# Nanobody mutations against a CopG family transcriptional regulator

Target, a CopG family transcriptional regulator from Gammaproteobacteria: MPNKTKVSFAVPTNLKNELQEHVIKDGYGLRGKSKWISEAVESLFEYNEFLELISYSDEMYGFDQIETAVLDYSLKHKLDKAVVEIRKEFPTLEGVKSRIMRTAVLQRILRS

Starting nanobody, numbered sequentially along its chain: EVQLVESGGGLVQAGGSLRLSCVASGIISGLIFMAWYRQPPGNERDWVATIIYKSTDYADSVKGRFTVSRDNAKNTLYLQMNSLEPEDTATYYCWDPQRSIWGQGTLVTVSS

Backbone model:
Amino acid sequence: MPNKTKVSFAVPTNLKNELQEHVIKDGYGLRGKSKWISEAVESLFEYNEFLELISYSDEMYGFDQIETAVLDYSLKHKLDKAVVEIRKEFPTLEGVKSRIMRTAVLQRILRS
Amino acid sequence: EVQLVESGGGLVQAGGSLRLSCVASGIISGLIFMAWYRQPPGNERDWVATIIYKSTDYADSVKGRFTVSRDNAKNTLYLQMNSLEPEDTATYYCWDPQRSIWGQGTLVTVSS
């Protein structure tokens, strides 16, 4: 039952490399990247200070790569709602979707 | 440019305590996404603790004994280590994954 959609986001080269290494290290293999990222996004949404945390990710350096993940529609819906909420709270914040996705990856890397 | 410098390591008897410091230079938004790792002699680096904004997480082997904290005014991350065991002997590193930098490490030796 293919209720999935592709999400692309900008990443620094260093974060992309760390992501690839951790996907393998965590036993997901080369084909498990989207599952790994999906789990990272779900765990980020459980974070109590989510909105404030996202505002700090504008300190990341360089966005010279593109990463892609396939998400379930239910998770994509949560992501879209989060983008709307963040834009209301921080109306000058740019690239909110990509910021959420990078932060999800980053926070999971920091826990492995 | 950003540098991380750990300090506070040394020789301590089992059951003792140490507080490690990681001082960051050149960080604009503070130490929001940081981790402590350790490398026991002859082994790989192991995750110890993570701080993500107001949230902390710990490896099972140190949970309840180690506490990470942050002082943004001093650009300093702390690792309070209590009830030290010989198995805690390692070089301890702080890590900033956003900038992909490690500190130089500080050696902790726990003797019986």
């Amino acid at each position: 039952m293919p209720n999935k959609t592709k999400v692309s986001f900008a990443v620094p080269t260093n974060l992309k490399n760390e992501l690839q290494e951790h996907v393998i290290k965590d036993g997901y293999g080369l084909r498990g990247k989207s599952k790994w990222i999906s789990e990272a996004v779900e765990s980020l949404f459980e974070y109590n200070e989510f909105l404030e945390l996202i505002s700090y990710s504008d300190e990341m350096y360089g966005f010279d790569q593109i990463e892609t993940a396939v998400l379930d529609y239910s998770l994509k819906h949560k992501l879209d709602k989060a983008v709307v909420e963040i834009r209301k709270e921080f109306p000058t914040l740019e690239g909110v979707k990509s910021r959420i996705m990078r932060t999800a990856v980053l926070q999971r890397i920091l826990r492995s | 440019e950003v540098q991380l410098v750990e300090s506070g390591g040394g020789l301590v008897q089992a059951g003792g305590s140490l507080r490690l410091s990681c001082v960051a230079s050149g960080i604009i938004s503070g130490l929001i996404f940081m981790a402590w790792y350790r490398q026991p002699p002859g082994n790989e680096r192991d995750w110890v603790a993570t701080i993500i904004y107001k949230s902390t997480d710990y490896a099972d082997s140190v949970k309840g004994r180690f506490t990470v904290s942050r002082d943004n005014a001093k650009n300093t991350l702390y690792l309070q280590m209590n009830s030290l065991e010989p198995e805690d002997t390692a070089t301890y590193y702080c890590w900033d994954p956003q900038r992909s930098i490690w500190g130089q490490g500080t050696l902790v030796t726990v003797s019986s």

All structures and effects described here are computed predictions, not experimental measurements.

## CDR2 and the neighboring loops

How would the nanobody mutations Asp57Glu/Ser100Asp change the interaction with the target?

Result: They are predicted to weaken it, so the starting design remains the parent sequence. In CDR2, the longer Glu57 rests against target Arg111, which Asp57 only grazed. In CDR3, Asp100 keeps serine's contact with target Asn14, while nearby Gln98 shifts from target Met60 to Asp58. The added charge may be unwelcome, but neither mutation can be blamed individually.

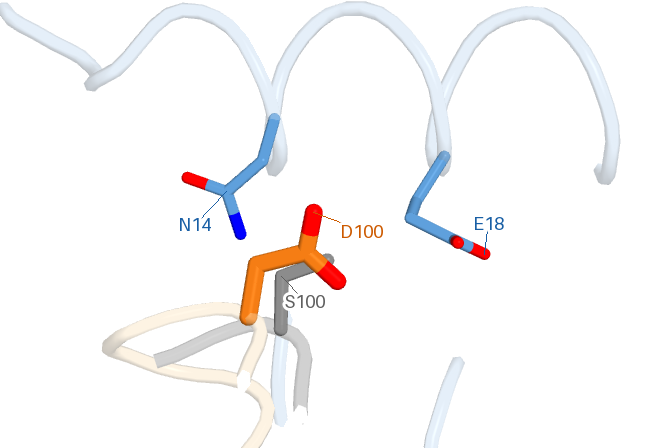
Ser100Asp near target Asn14 and Glu18, with the old side chain gray, the new one orange and target residues blue. Each close-up shows one of several predicted models, with close polar atoms joined by dashes; the text counts only contacts that most of the models share.

Does Ser55Val, in CDR2, damage the interface?

Result: Yes, predicted binding suffers badly. Ser55 lies against target Tyr47, and with valine the complex cannot be modelled reliably. The branched side chain may not fit the loop as it sits in this parent, though no contacts are available to confirm that.

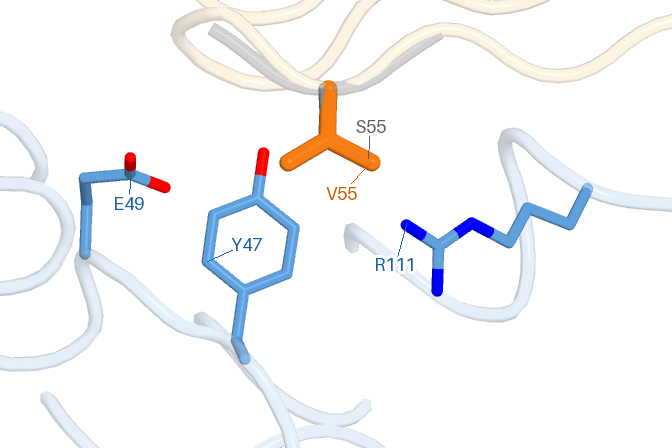
Ser55Val laid onto the parent's pose, with target Tyr47, Glu49 and Arg111.

Is Ala35Ser/Tyr53Phe an upgrade?

Result: No, it is predicted to be a major downgrade. In the parent, CDR1's Ala35 just reaches target Leu110, while CDR2's Tyr53 lies against target Glu49, Glu52, Leu53 and Tyr56 and hydrogen-bonds to Glu52. The variant adds a hydroxyl at one site and leaves a bulky ring without one at the other. It yields no dependable pose, so the cause is unresolved.

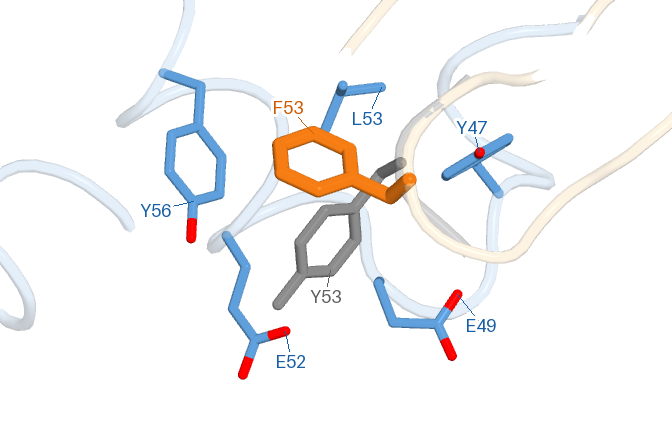
Tyr53Phe laid onto the parent's pose, with target Tyr47, Glu49, Glu52, Leu53 and Tyr56.

## Around the hydrophobic center

Would Phe33Leu, in CDR1, compromise the nanobody's hold on the target?

Result: Unlikely; the predicted hold stays about the same, and phenylalanine is retained. Leucine keeps the contacts with target Leu53, Leu106 and Leu110, giving up only Thr103. A smaller nonpolar side chain seems sufficient for this leucine-rich patch.

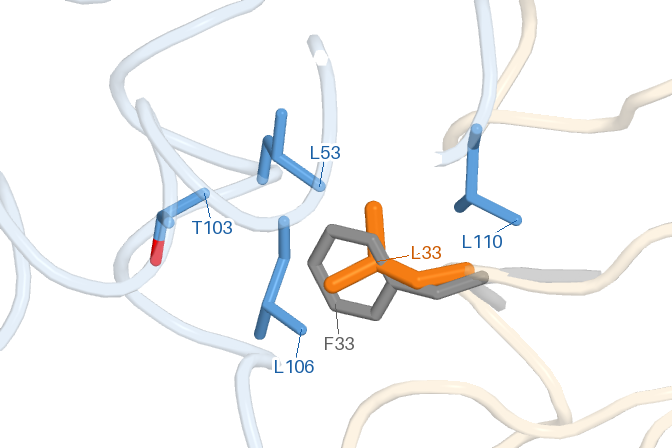
Phe33Leu with target Leu53, Thr103, Leu106 and Leu110.

What would Ala35Gly/Tyr53Gly do to the interaction?

Result: It is predicted to strengthen it, and this variant becomes the parent sequence. Gly35 still skims target Leu110. Gly53 gives up the tyrosine's packing and hydrogen bond, keeping only a faint contact with target Tyr56. Meanwhile, binder Phe33 moves from target Leu53, Thr103 and Leu110 toward Tyr56 and Glu59, and binder Ile32 also reaches Glu59. Removing bulk may let the loops settle differently, but the credit belongs to the pair.

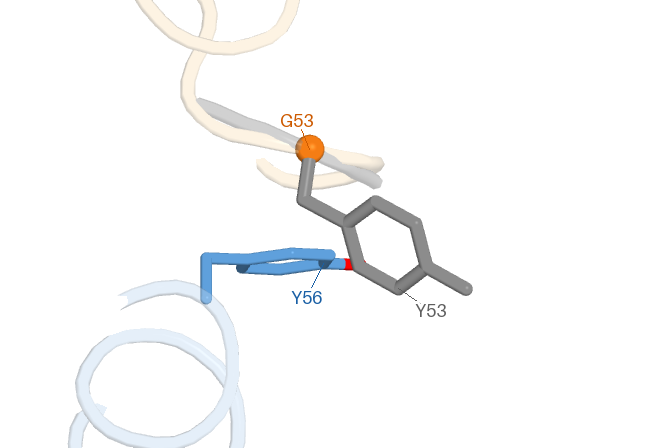
Tyr53Gly beside target Tyr56, with the old binder laid onto the new pose.

Can you tell whether Ser55Asp/Pro97Arg harms the interface?

Result: Yes, binding is expected to suffer severely. In the new parent, Ser55 hydrogen-bonds to target Tyr47 and Glu49, and CDR3's Pro97 sits on target Leu106 and Leu110. Aspartate could repel Glu49, and arginine would bring charge onto a nonpolar patch. With no reliable pose, both explanations remain guesses.

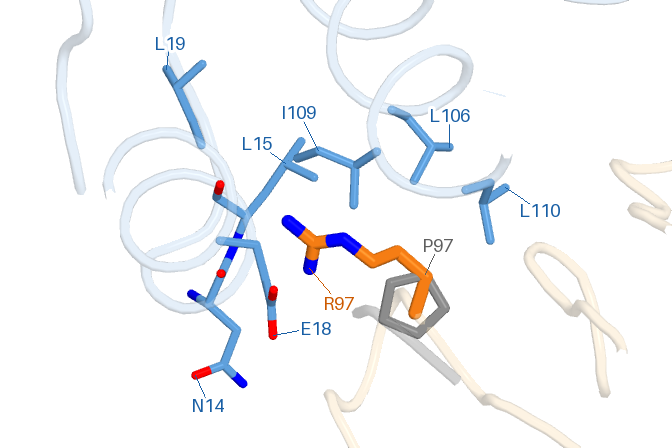
Pro97Arg laid onto the parent's pose, with target Asn14, Leu15, Glu18, Leu19, Leu106, Ile109 and Leu110.

Does Trp95Asn, in CDR3, count as an upgrade?

Result: No, it is a predicted downgrade. The broad tryptophan ring covers target Glu18, Ile109 and Leu110, whereas asparagine makes no consistent contact. Binder Pro97 also loses target Leu106. A small polar group probably cannot fill this space.

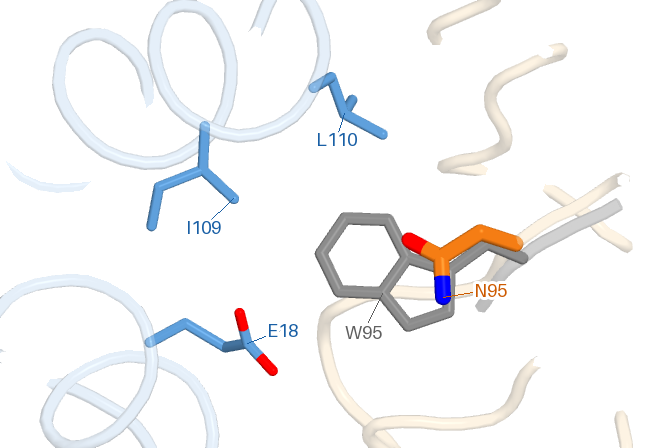
Trp95Asn with target Glu18, Ile109 and Leu110.

Would Phe33Tyr loosen the nanobody's grip?

Result: Yes, the predicted grip is much weaker. Phe33 touches target Tyr56, Glu59, Met60 and Leu106, but tyrosine lies against Thr103, Leu106 and Leu110. Binder Ile32 loses target Glu59, and binder Ile52 loses Tyr56, despite some new contacts elsewhere. Since leucine was tolerated in the earlier parent, the extra length or polarity of the hydroxyl is a plausible cause.

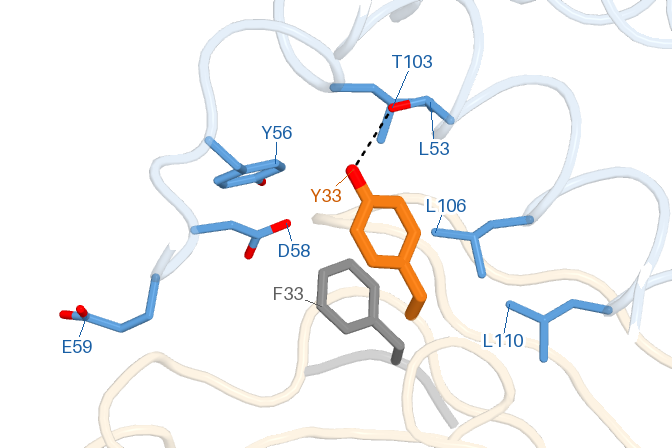
Phe33Tyr with target Leu53, Tyr56, Asp58, Glu59, Thr103, Leu106 and Leu110.

How would Ile52Ala, in CDR2, affect the interaction?

Result: It is predicted to weaken it greatly. Isoleucine nestles among target Leu53, Tyr56, Gln107 and Leu110, while alanine only brushes Tyr47, Leu53 and Gln107. Binder Phe33 also slips back toward its starting contacts. The isoleucine's nonpolar bulk appears to anchor this arrangement.

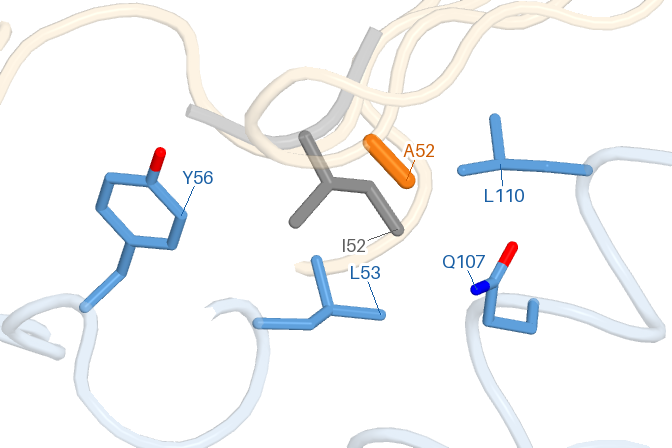
Ile52Ala with target Leu53, Tyr56, Gln107 and Leu110.

## The polar rim

Does Ser100Gly damage the interface?

Result: Yes, predicted binding suffers. Serine rests on target Asn14, which glycine hardly reaches. Across the interface, binder Ile32 and Phe33 lose target Glu59, although binder Ser29 gains a hydrogen bond to it. The lost side chain or a more flexible CDR3 may unsettle the pose.

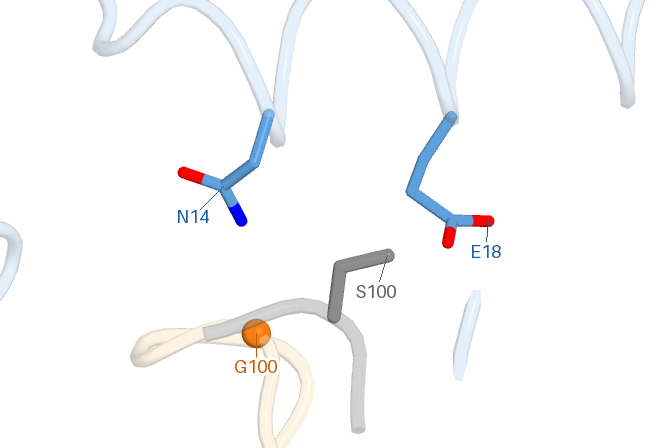
Ser100Gly near target Asn14 and Glu18.

Is Ile32Val, in CDR1, an upgrade?

Result: No, it is modelled as more of a sidegrade, and isoleucine stays. Both branched, nonpolar side chains contact target Tyr56 and Glu59, so the extra carbon seems to contribute little.

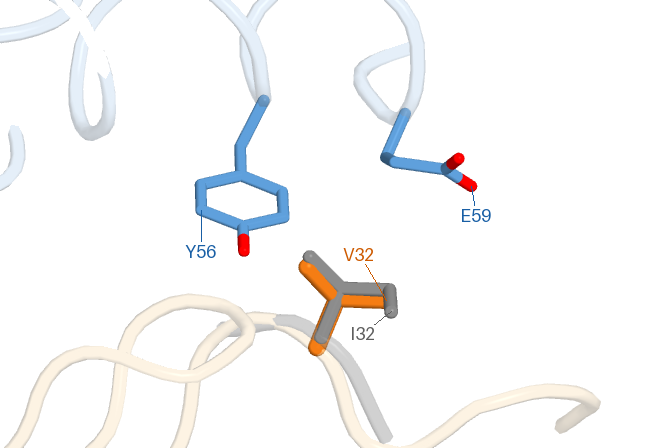
Ile32Val with target Tyr56 and Glu59.

Would Ile32Asn/Ser55Gln compromise the hold?

Result: Yes, the predictions suggest it would. Asn32 keeps target Tyr56 but loses Glu59, and Gln55 leans on target Tyr47 without serine's hydrogen bonds to Tyr47 and Glu49. Binder Lys54 trades its backbone hydrogen bond to target Tyr56 for a salt bridge with Glu52. Either amide could be a poor fit; this variant cannot separate them.

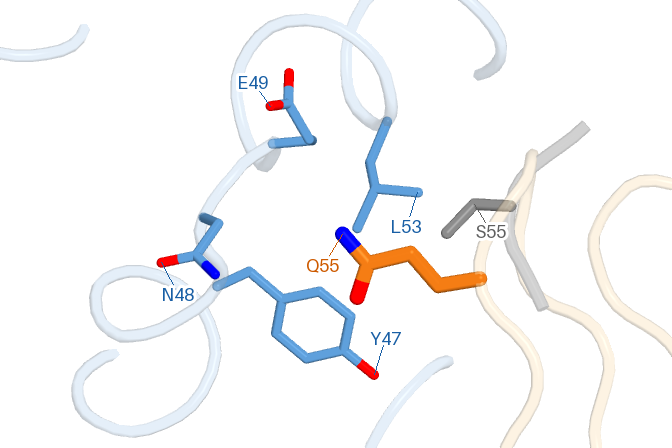
Ser55Gln with target Tyr47, Asn48, Glu49 and Leu53.

How would Lys54Arg, in CDR2, alter the interaction?

Result: It is expected to weaken it. Arginine forms a salt bridge with target Glu52, but the backbone hydrogen bond to target Tyr56 disappears, the same exchange seen in the previous variant. A charge pair competing with water may be worth less than a closely seated backbone.

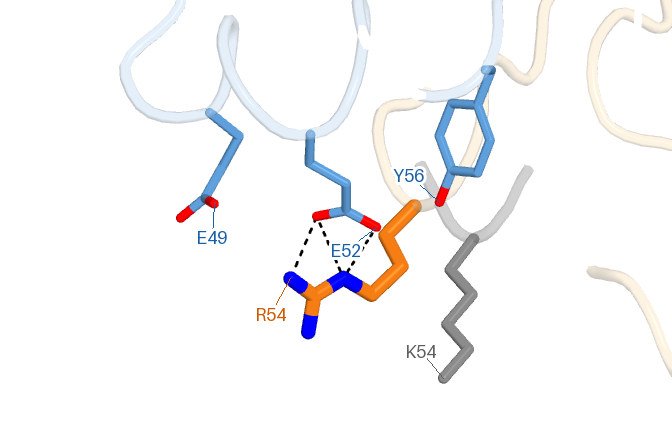
Lys54Arg with target Glu49, Glu52 and Tyr56.

Is Arg99Asn, in CDR3, harmful to the interface?

Result: No, predicted binding holds about level, and the parent is kept. Asparagine preserves the hydrogen bond to target Tyr61 while losing arginine's packing against it. Neither length nor positive charge appears essential here.

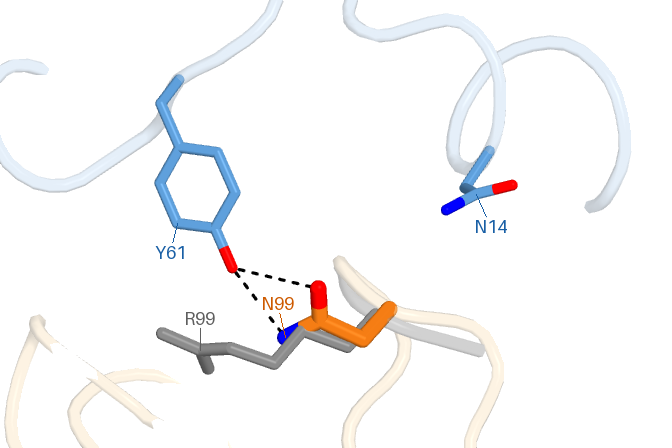
Arg99Asn with target Asn14 and Tyr61.

## The CDR3 and CDR2 flanks

Is Gln98Leu, in CDR3, an upgrade?

Result: Yes, it is a predicted upgrade and becomes the parent sequence. Leucine keeps the backbone hydrogen bond to target Asn14 and the packing against Met60 and Tyr61, and it adds Pro12. Glutamine's hydrogen bond to the Tyr61 backbone is lost, but a nonpolar side chain seems to suit these largely nonpolar neighbors better.

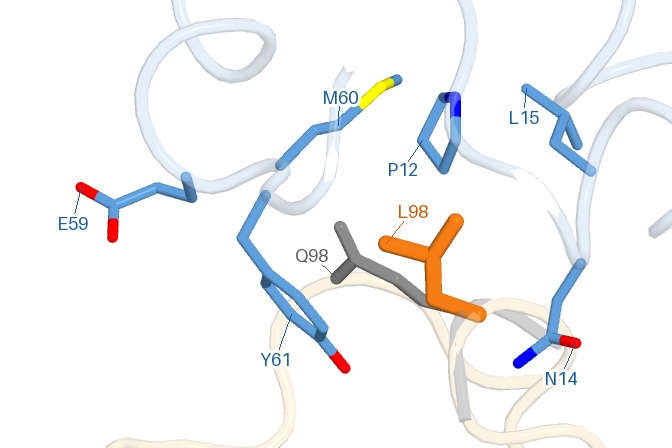
Gln98Leu with target Pro12, Asn14, Leu15, Glu59, Met60 and Tyr61.

Would Ser55Val, made in the current parent, compromise the hold?

Result: Unlikely; the hold is predicted to tighten, and the mutation is carried forward. Valine replaces serine's hydrogen bond to target Tyr47 with packing against Glu49, Glu52 and Leu53. Binder Asp57 now hydrogen-bonds to Tyr47, and binder Leu98 reaches target Leu15.

The same mutation fared very poorly in the starting design, where binder Tyr53 occupied the three target residues that valine now touches. Tyr53Gly may have made room, although Ala35Gly and Gln98Leu also distinguish the two parents.

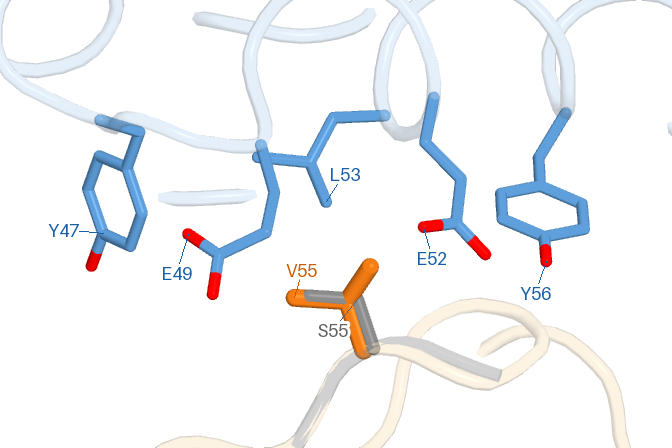
Ser55Val with target Tyr47, Glu49, Glu52, Leu53 and Tyr56.

## What the target wants from a binder

The best design carries Ala35Gly/Tyr53Gly/Ser55Val/Gln98Leu. It has a confidently modelled interface and is predicted to bind far better than the starting nanobody.

Final sequence: EVQLVESGGGLVQAGGSLRLSCVASGIISGLIFMGWYRQPPGNERDWVATIIGKVTDYADSVKGRFTVSRDNAKNTLYLQMNSLEPEDTATYYCWDPLRSIWGQGTLVTVSS

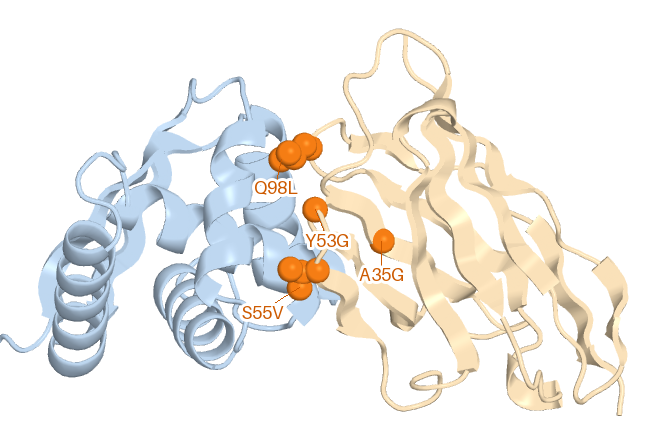
The final complex, with the target pale blue, the binder pale orange and the side chains that differ from the start as orange spheres.

The predictions favor nonpolar coverage of target Leu53, Tyr56, Leu106, Ile109 and Leu110. Binder Ile52 and Trp95 appear to need their bulk, with Pro97 packing alongside. Position 33 suits phenylalanine, or leucine in the starting background, and position 32 accepts isoleucine or valine.

On the flanks, they favor binder Leu98 against target Pro12, Leu15 and Met60, and Val55 against target Glu49, Glu52 and Leu53, the latter only in a background with glycines at 35 and 53. At the rim, they favor keeping Lys54 with its backbone hydrogen bond, Ser100, and a hydrogen-bonding residue at 99.

They disfavor small replacements at 52 and 95, tyrosine at 33, arginine at 54 and glycine at 100. The variants that added charge at 55 and 97, or at 100, also fared worse, though only as paired mutations. Here, close nonpolar fit looks more valuable than an extra salt bridge, and a mutation's worth depends on the residues around it.